# Interface edits in a minibinder against a DUF2202 protein

The target is a DUF2202 domain-containing protein from Bacillota.

Target sequence: MYRNLFQGAYPFDERQTTAEYGAKGALNATSLNLPQMLTYAIQDEYLAQARYRDVLNNFGYVRQFANIQQAELRHIQALLPLFQRYQVPVPADISETFVSTPASVKQAFAGAVQAEIDNISMYNKFLSYMLPKDVRMVFTNLRNASMNHLAAFERGLARDLHE

Starting binder: EETASETPFTPEDLEFFYRALELASRDDDDGDDDDDGDGSPLSRSFARFLSFFMNYDDDDDDDDFRSLLAALNDEERAFWRRFEAYRDARLRQ

This is the structural model for those sequences.
Amino acid sequence: MYRNLFQGAYPFDERQTTAEYGAKGALNATSLNLPQMLTYAIQDEYLAQARYRDVLNNFGYVRQFANIQQAELRHIQALLPLFQRYQVPVPADISETFVSTPASVKQAFAGAVQAEIDNISMYNKFLSYMLPKDVRMVFTNLRNASMNHLAAFERGLARDLHE
Amino acid sequence: EETASETPFTPEDLEFFYRALELASRDDDDGDDDDDGDGSPLSRSFARFLSFFMNYDDDDDDDDFRSLLAALNDEERAFWRRFEAYRDARLRQ
Repeated sequence: MYRNLFQGAYPFDERQTTAEYGAKGALNATSLNLPQMLTYAIQDEYLAQARYRDVLNNFGYVRQFANIQQAELRHIQALLPLFQRYQVPVPADISETFVSTPASVKQAFAGAVQAEIDNISMYNKFLSYMLPKDVRMVFTNLRNASMNHLAAFERGLARDLHE
Repeated sequence: EETASETPFTPEDLEFFYRALELASRDDDDGDDDDDGDGSPLSRSFARFLSFFMNYDDDDDDDDFRSLLAALNDEERAFWRRFEAYRDARLRQ
């Protein structure tokens, strides 16, 4: 099997595979409607849950990841009634295809910090739109919860840095 | 073949959920004027549960969450069971 390097490298474009999923998809979008916002929201919660489960599977029990992975299941749960109410198909959870196992627990904490920042940024972008009251309430609560998750992961990262 | 997009929540379930979310959002500081006894069976207790549910972090004890869940009435628990069952069904897809 042979590559033609002159005709152009393989399109190594993370944007084509990850740029339309979860928070990255939402943040890259130039405009959003409600079905898109709901879809990106649940995809990012799927991704957070899968990422944190991957840490537990590969490094064993770490309290922050165990507790917050369970919280991400609750975030998924909170979004599902909106899909029914607005008649939006719930996307299948393919988030594992986007998870990369970190090299260490320290790197797991650093990755989780960035993931929660992206999640918060996504919800802040959605909240800049005119939203139905029920949608706004759910998005606000999930963003606030992710701010708590961010703080917990930041504390965990700081403790690893001392040791 | 079973469809994963069926509607597990009745319109009453959705009203119940969003009414509770609204109460959770308005719970500012009226402790003397509690509404838990005014004939709104799903108001304050479920709103507290949802507030905790939405804002849970790694420092919270799972026993606290389980205690709030155990304090729900039969109607609230029935809704919660359907809610969890639907989530679990979607995650298997």

All structures and binding effects here are a model's predictions, plausible estimates rather than measurements.

## Binder helix 4 and the N-terminal loop

The first mutant combines L14→G, F83→V and L91→E. In the starting binder, L14 rests on target R85, F83 on target Q77 and P81, and L91 on target Y46. Predicted affinity falls sharply, so the start remains the running best. No reliable pose emerges, but stripping nonpolar surface from three contact points probably costs packing.

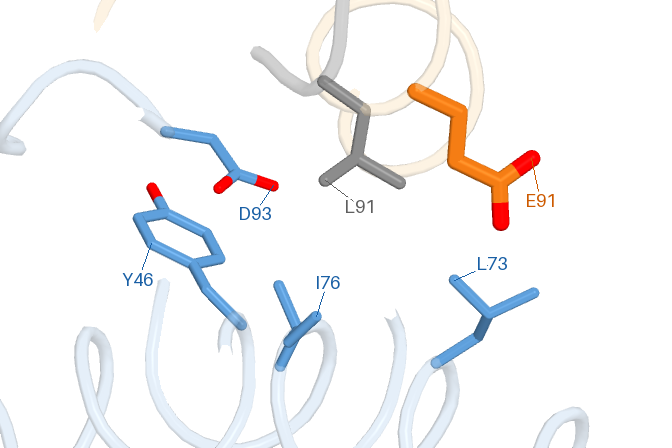
L91→E overlaid on the earlier pose near target Y46, L73 and I76, with the old side chain gray, the new one orange and target residues blue. Here and below, any dashes link polar atoms that lie close in one sampled model; only those that persist from model to model count as bonds in the text.

F9→Y and R87→Q come next. Binder F9 lies against target P81 and Q84, while R87 runs along target L73, Q77 and L80 and hydrogen-bonds to Q77. The mutant is inferior by the computed score, and its placement is uncertain. Glutamine may cover that partly nonpolar patch poorly, though the tyrosine could also be responsible.

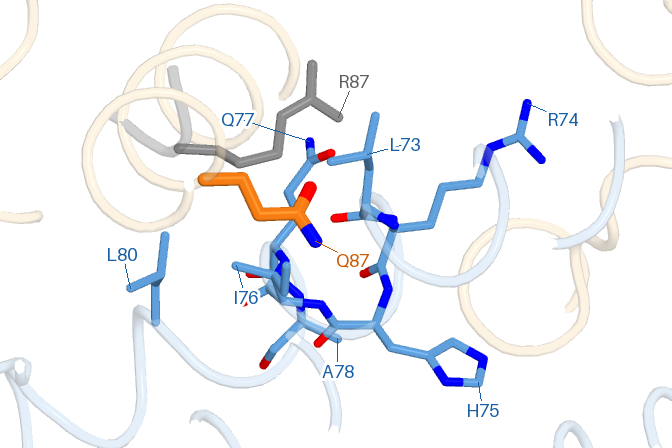
R87→Q overlaid on the earlier pose beside target L73, Q77 and L80.

Another mutant pairs R87→I, at the same patch, with F53→Q, replacing a ring that sits on target R74 and Q77. Predicted affinity holds about level, and neither edit is kept. Binder Q53 retains only target R74, while I87 loses the hydrogen bond but adds target I76. Nonpolar packing may compensate for the lost bond.

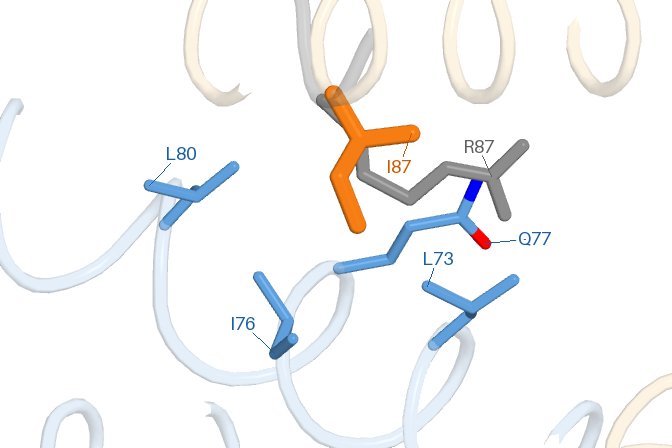
R87→I with target L73, I76, Q77 and L80.

F83→L, Y86→I and R87→Y together alter the binder face that covers target L73, Q77, L80 and P81, with Y86 resting on L80. Predicted affinity falls. With no dependable pose, a poorer shape match is only a guess.

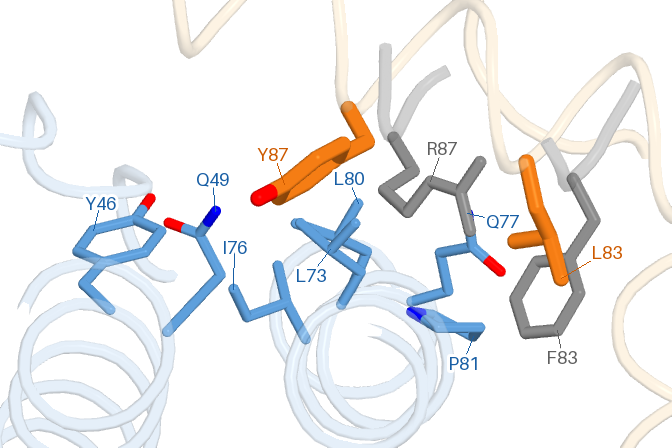
R87→Y and F83→L near target L73, Q77, L80 and P81.

F83→Y adds a hydroxyl to the ring over target Q77 and P81, and R87→K replaces the arginine bonded to target Q77. By the computed score, this mutant is inferior. Its contacts are unresolved, but the hydroxyl may lack a partner, or lysine may not reproduce the arginine's fit.

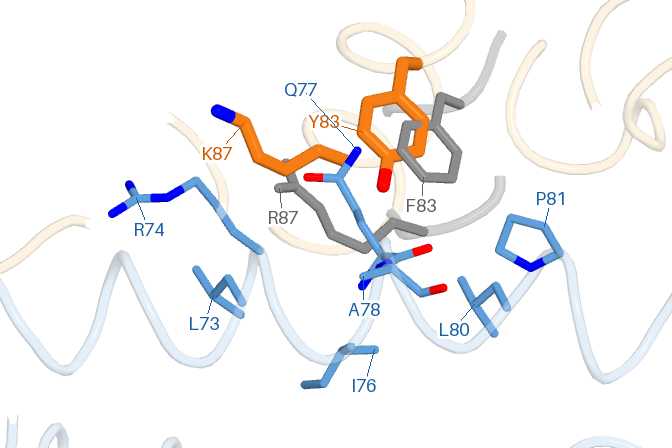
F83→Y and R87→K beside target Q77, L80 and P81.

P8→K changes a binder residue that only grazes target Q84, and F83→P removes the ring from target Q77 and P81. A steep fall in predicted affinity follows. The model cannot place the mutant confidently; proline likely disturbs helix 4 as well as removing contact surface.

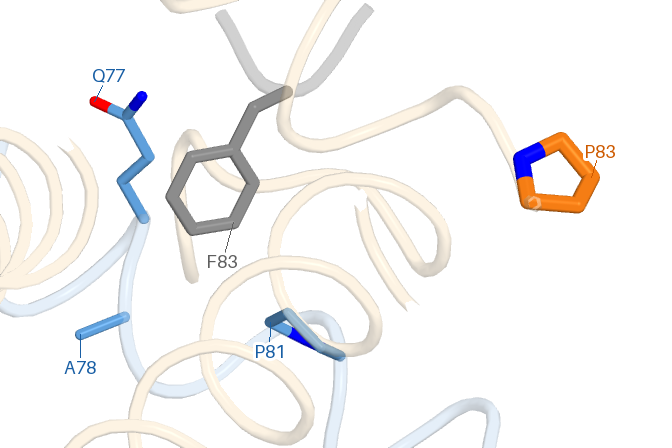
F83→P overlaid on the earlier pose near target Q77, A78 and P81.

T7→L, at a loop residue touching target Q84, accompanies F83→Y over target Q77 and P81. Predicted affinity falls, and the pose is again unsettled. Two losses sharing Y83 suggest that this site prefers an unsubstituted ring, although neither isolates the edit.

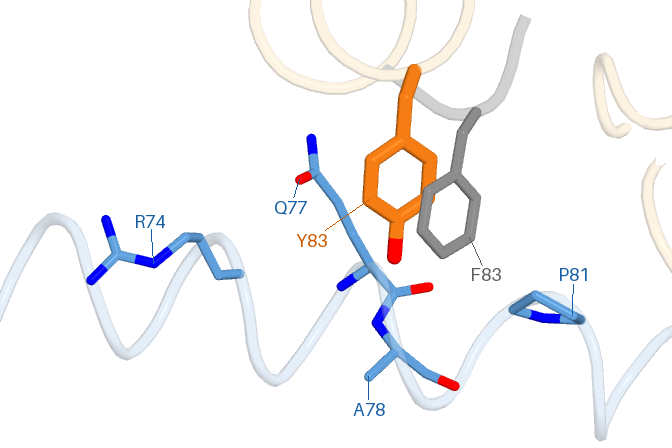
F83→Y with target R74, Q77, A78 and P81.

## Binder helix 1 and the acidic loop

Y18→L is combined with Y86→F. Binder Y18 contacts target L82, R85 and D134 and hydrogen-bonds to the L82 backbone, while Y86 touches target L80. Predicted affinity rises strongly, and this mutant becomes the running best. L18 keeps only target D134, but F86 spreads across target L80, P81 and Q84, and binder F17 gains target A78. Shedding two hydroxyls may let the helices seat better, though the edits' shares cannot be separated.

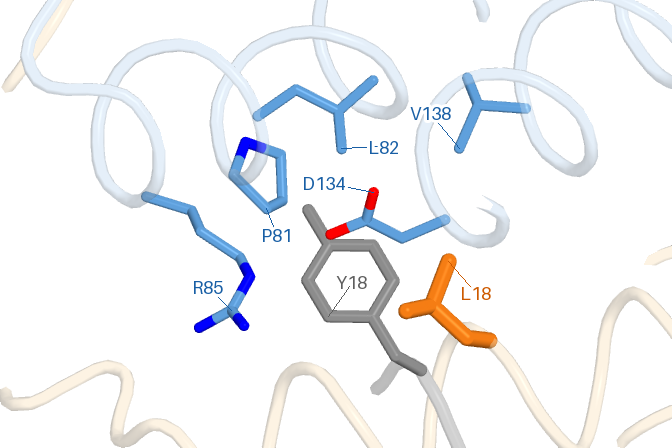
Y18→L among target L82, R85 and D134.

The next edits are M54→Y and D58→P. Binder M54 packs against target H75, A78 and L142; D58 touches target R63, Q64 and A152 and forms a salt bridge with R155. The computed score finds the mutant essentially equal, so the running best stands. Y54 leaves target L142 and bonds to the target R74 backbone. P58 gives up the salt bridge but meets target I68, N148, H149 and A152, perhaps an even trade.

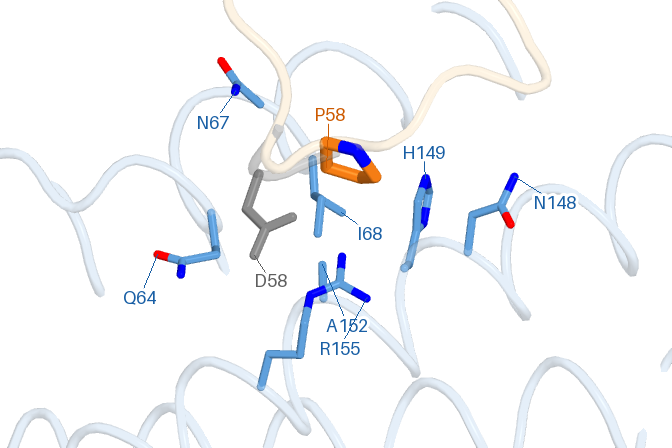
D58→P near target N67, I68, H149, A152 and R155.

L14→T replaces the leucine on target R85, and R77→Q changes a binder residue with no lasting target contact. This mutant is far superior by the computed score, and both edits carry forward. T14 packs on target P81 and hydrogen-bonds to target Q84, while binder L18 now reaches target L82 and R85. Threonine plausibly suits this mixed edge by offering both a methyl and a hydroxyl, which glycine lacks. An indirect contribution from binder Q77 remains possible.

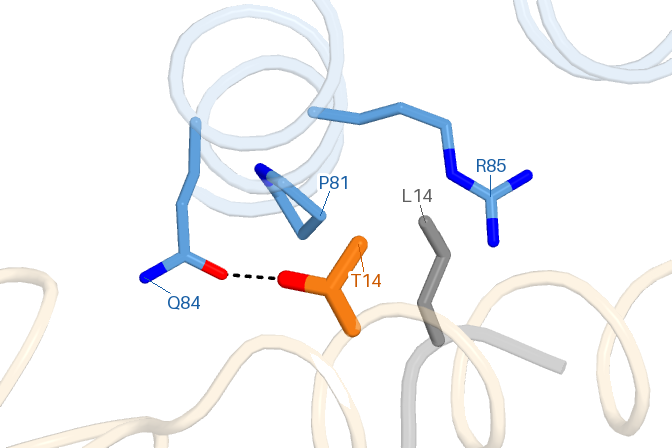
L14→T beside target P81, Q84 and R85.

F53→P and Y56→H replace two aromatics. Binder F53 lies on target R74 and Q77, and Y56 covers target N67, Q70, A71 and R74, with its backbone bonded to target H149. Predicted affinity falls steeply. The binder shifts, leaving P53 on target N67 and H56 without a stable partner. Proline may distort helix 2 and dislodge the adjoining loop.

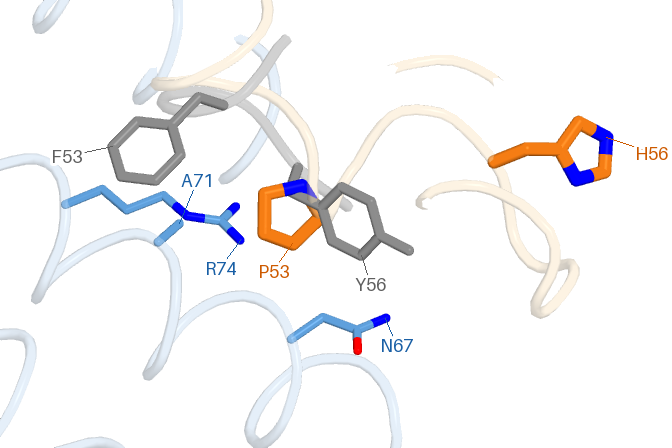
Y56→H and F53→P near target N67, A71 and R74, with the old binder overlaid on the new pose.

F16→R, S25→N and Y56→A form the next mutant. Binder F16 has no persistent target contact, S25 hydrogen-bonds to target N141, and Y56 spans target N67 to R74. Predicted affinity rises, making this the running best. R16 stays out of contact, N25 keeps the bond to N141, and A56 retains just the backbone bond to target H149. Binder F53 gains target A78, and binder D59 pairs with target R63. The ring at 56 thus seems dispensable, although the gain belongs to the three edits jointly.

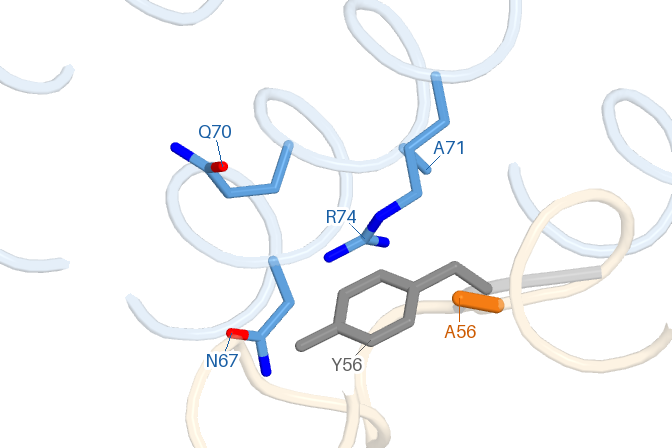
Y56→A beside target N67, Q70, A71 and R74.

## Binder contacts around target N67 and L80

F9→L, F53→Q and D61→H are made together. Binder F9 bonds through its backbone to target Q84, F53 covers target R74, Q77 and A78, and D61 brushes target N67. The mutant is markedly inferior by the computed score. L9 packs on target L80, P81 and Q84, H61 remains marginal, and Q53 holds only target R74, now with a hydrogen bond. The binder A56 bond to target H149 disappears. Since F53→Q was tolerated earlier, the loss may reflect the changed background or the accompanying edits.

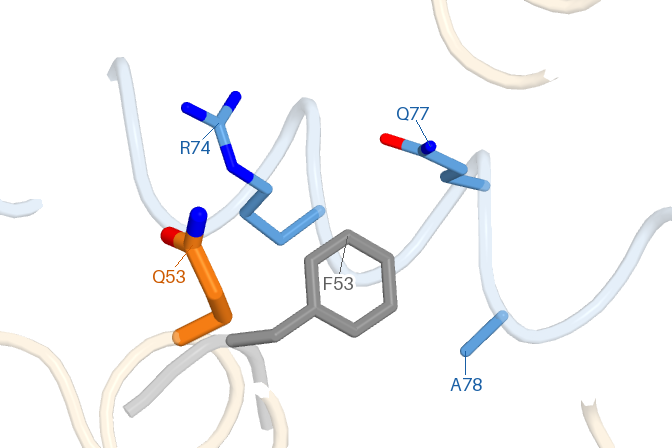
F53→Q with target R74, Q77 and A78.

D61→Y, at that glancing contact with target N67, is paired with R90→H, whose arginine lies on target L80. Predicted affinity falls a long way. Y61 finds no regular partner, and H90 touches target L80 and V90. The binder A56 bond to target H149 is lost again, hinting that D61 supports the loop's shape or charge, though neither mutant tests it alone.

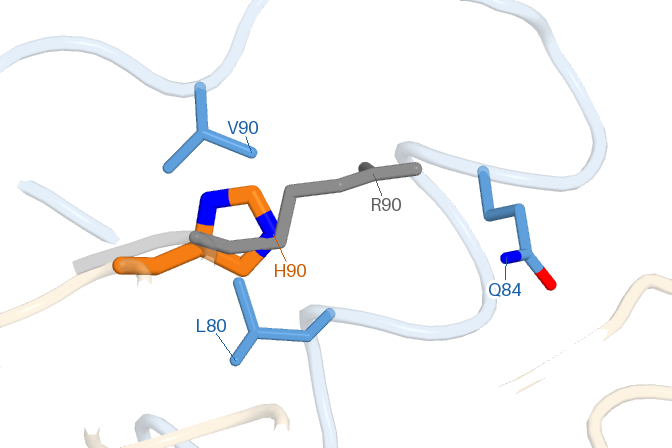
R90→H near target L80, Q84 and V90.

D58→N, F65→Y and F83→Y change three contact residues. Binder D58 forms salt bridges with target R63 and R155, F65 rests on target R74, and F83 on target Q77 and P81. The fall in predicted affinity is large, and no trustworthy pose results. Lost charge pairing may contribute, but the mutant with neutral P58 held level, and Y83 has accompanied losses before.

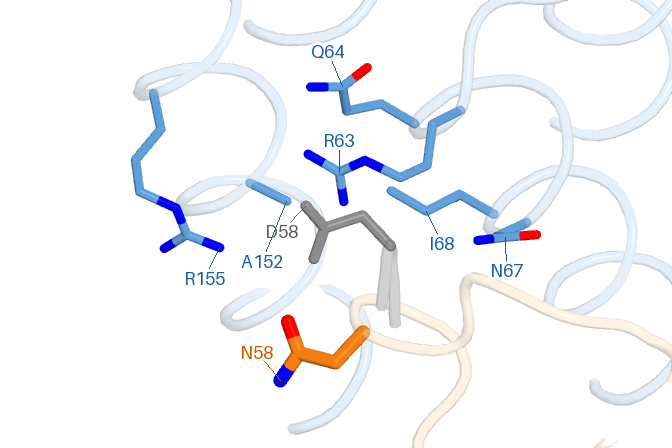
D58→N overlaid on the earlier pose among target R63, N67, A152 and R155.

## The whole interface

The best design carries L14→T, F16→R, Y18→L, S25→N, Y56→A, R77→Q and Y86→F. It is far superior to the start by the computed score, with a confidently predicted interface.

Final binder: EETASETPFTPEDTERFLRALELANRDDDDGDDDDDGDGSPLSRSFARFLSFFMNADDDDDDDDFRSLLAALNDEEQAFWRRFEAFRDARLRQ

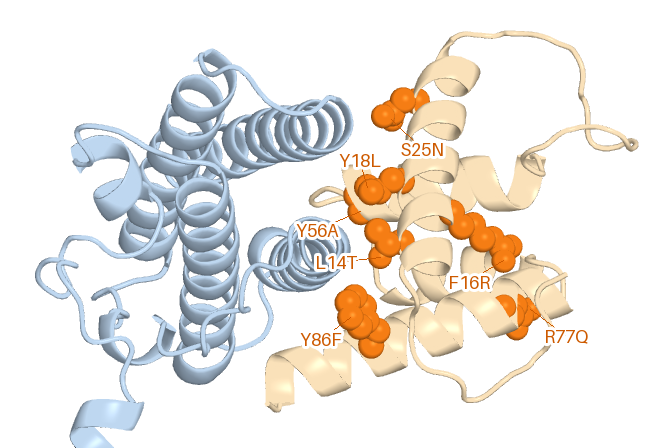
The final complex, with the target pale blue, the binder pale orange and side chains changed from the start as orange spheres.

The predictions favor nonpolar cover along the target helix from R74 to R85, supplied by binder F17, F53, F83 and F86. Binder L18 and L21 extend this cover to target M137, M54 to target L142, and L91 to target Y46 and I76. Position 87 appears to accept arginine or isoleucine against target Q77 and L80.

At the edges, the favored design uses small polar side chains, with binder T14 bonding to target Q84 and N25 to target N141. Alanine suffices at binder 56, where the backbone meets target H149. Acidic binder residues complement the target's arginines: D58 pairs with R63 and R155, D59 with R63, D62 with R74, and E15 with R85.

The predictions argue against replacing binder F83, even with tyrosine, against proline at helical positions 53 and 83, and against disturbing D61. Because every mutant combines edits, these preferences remain inferences.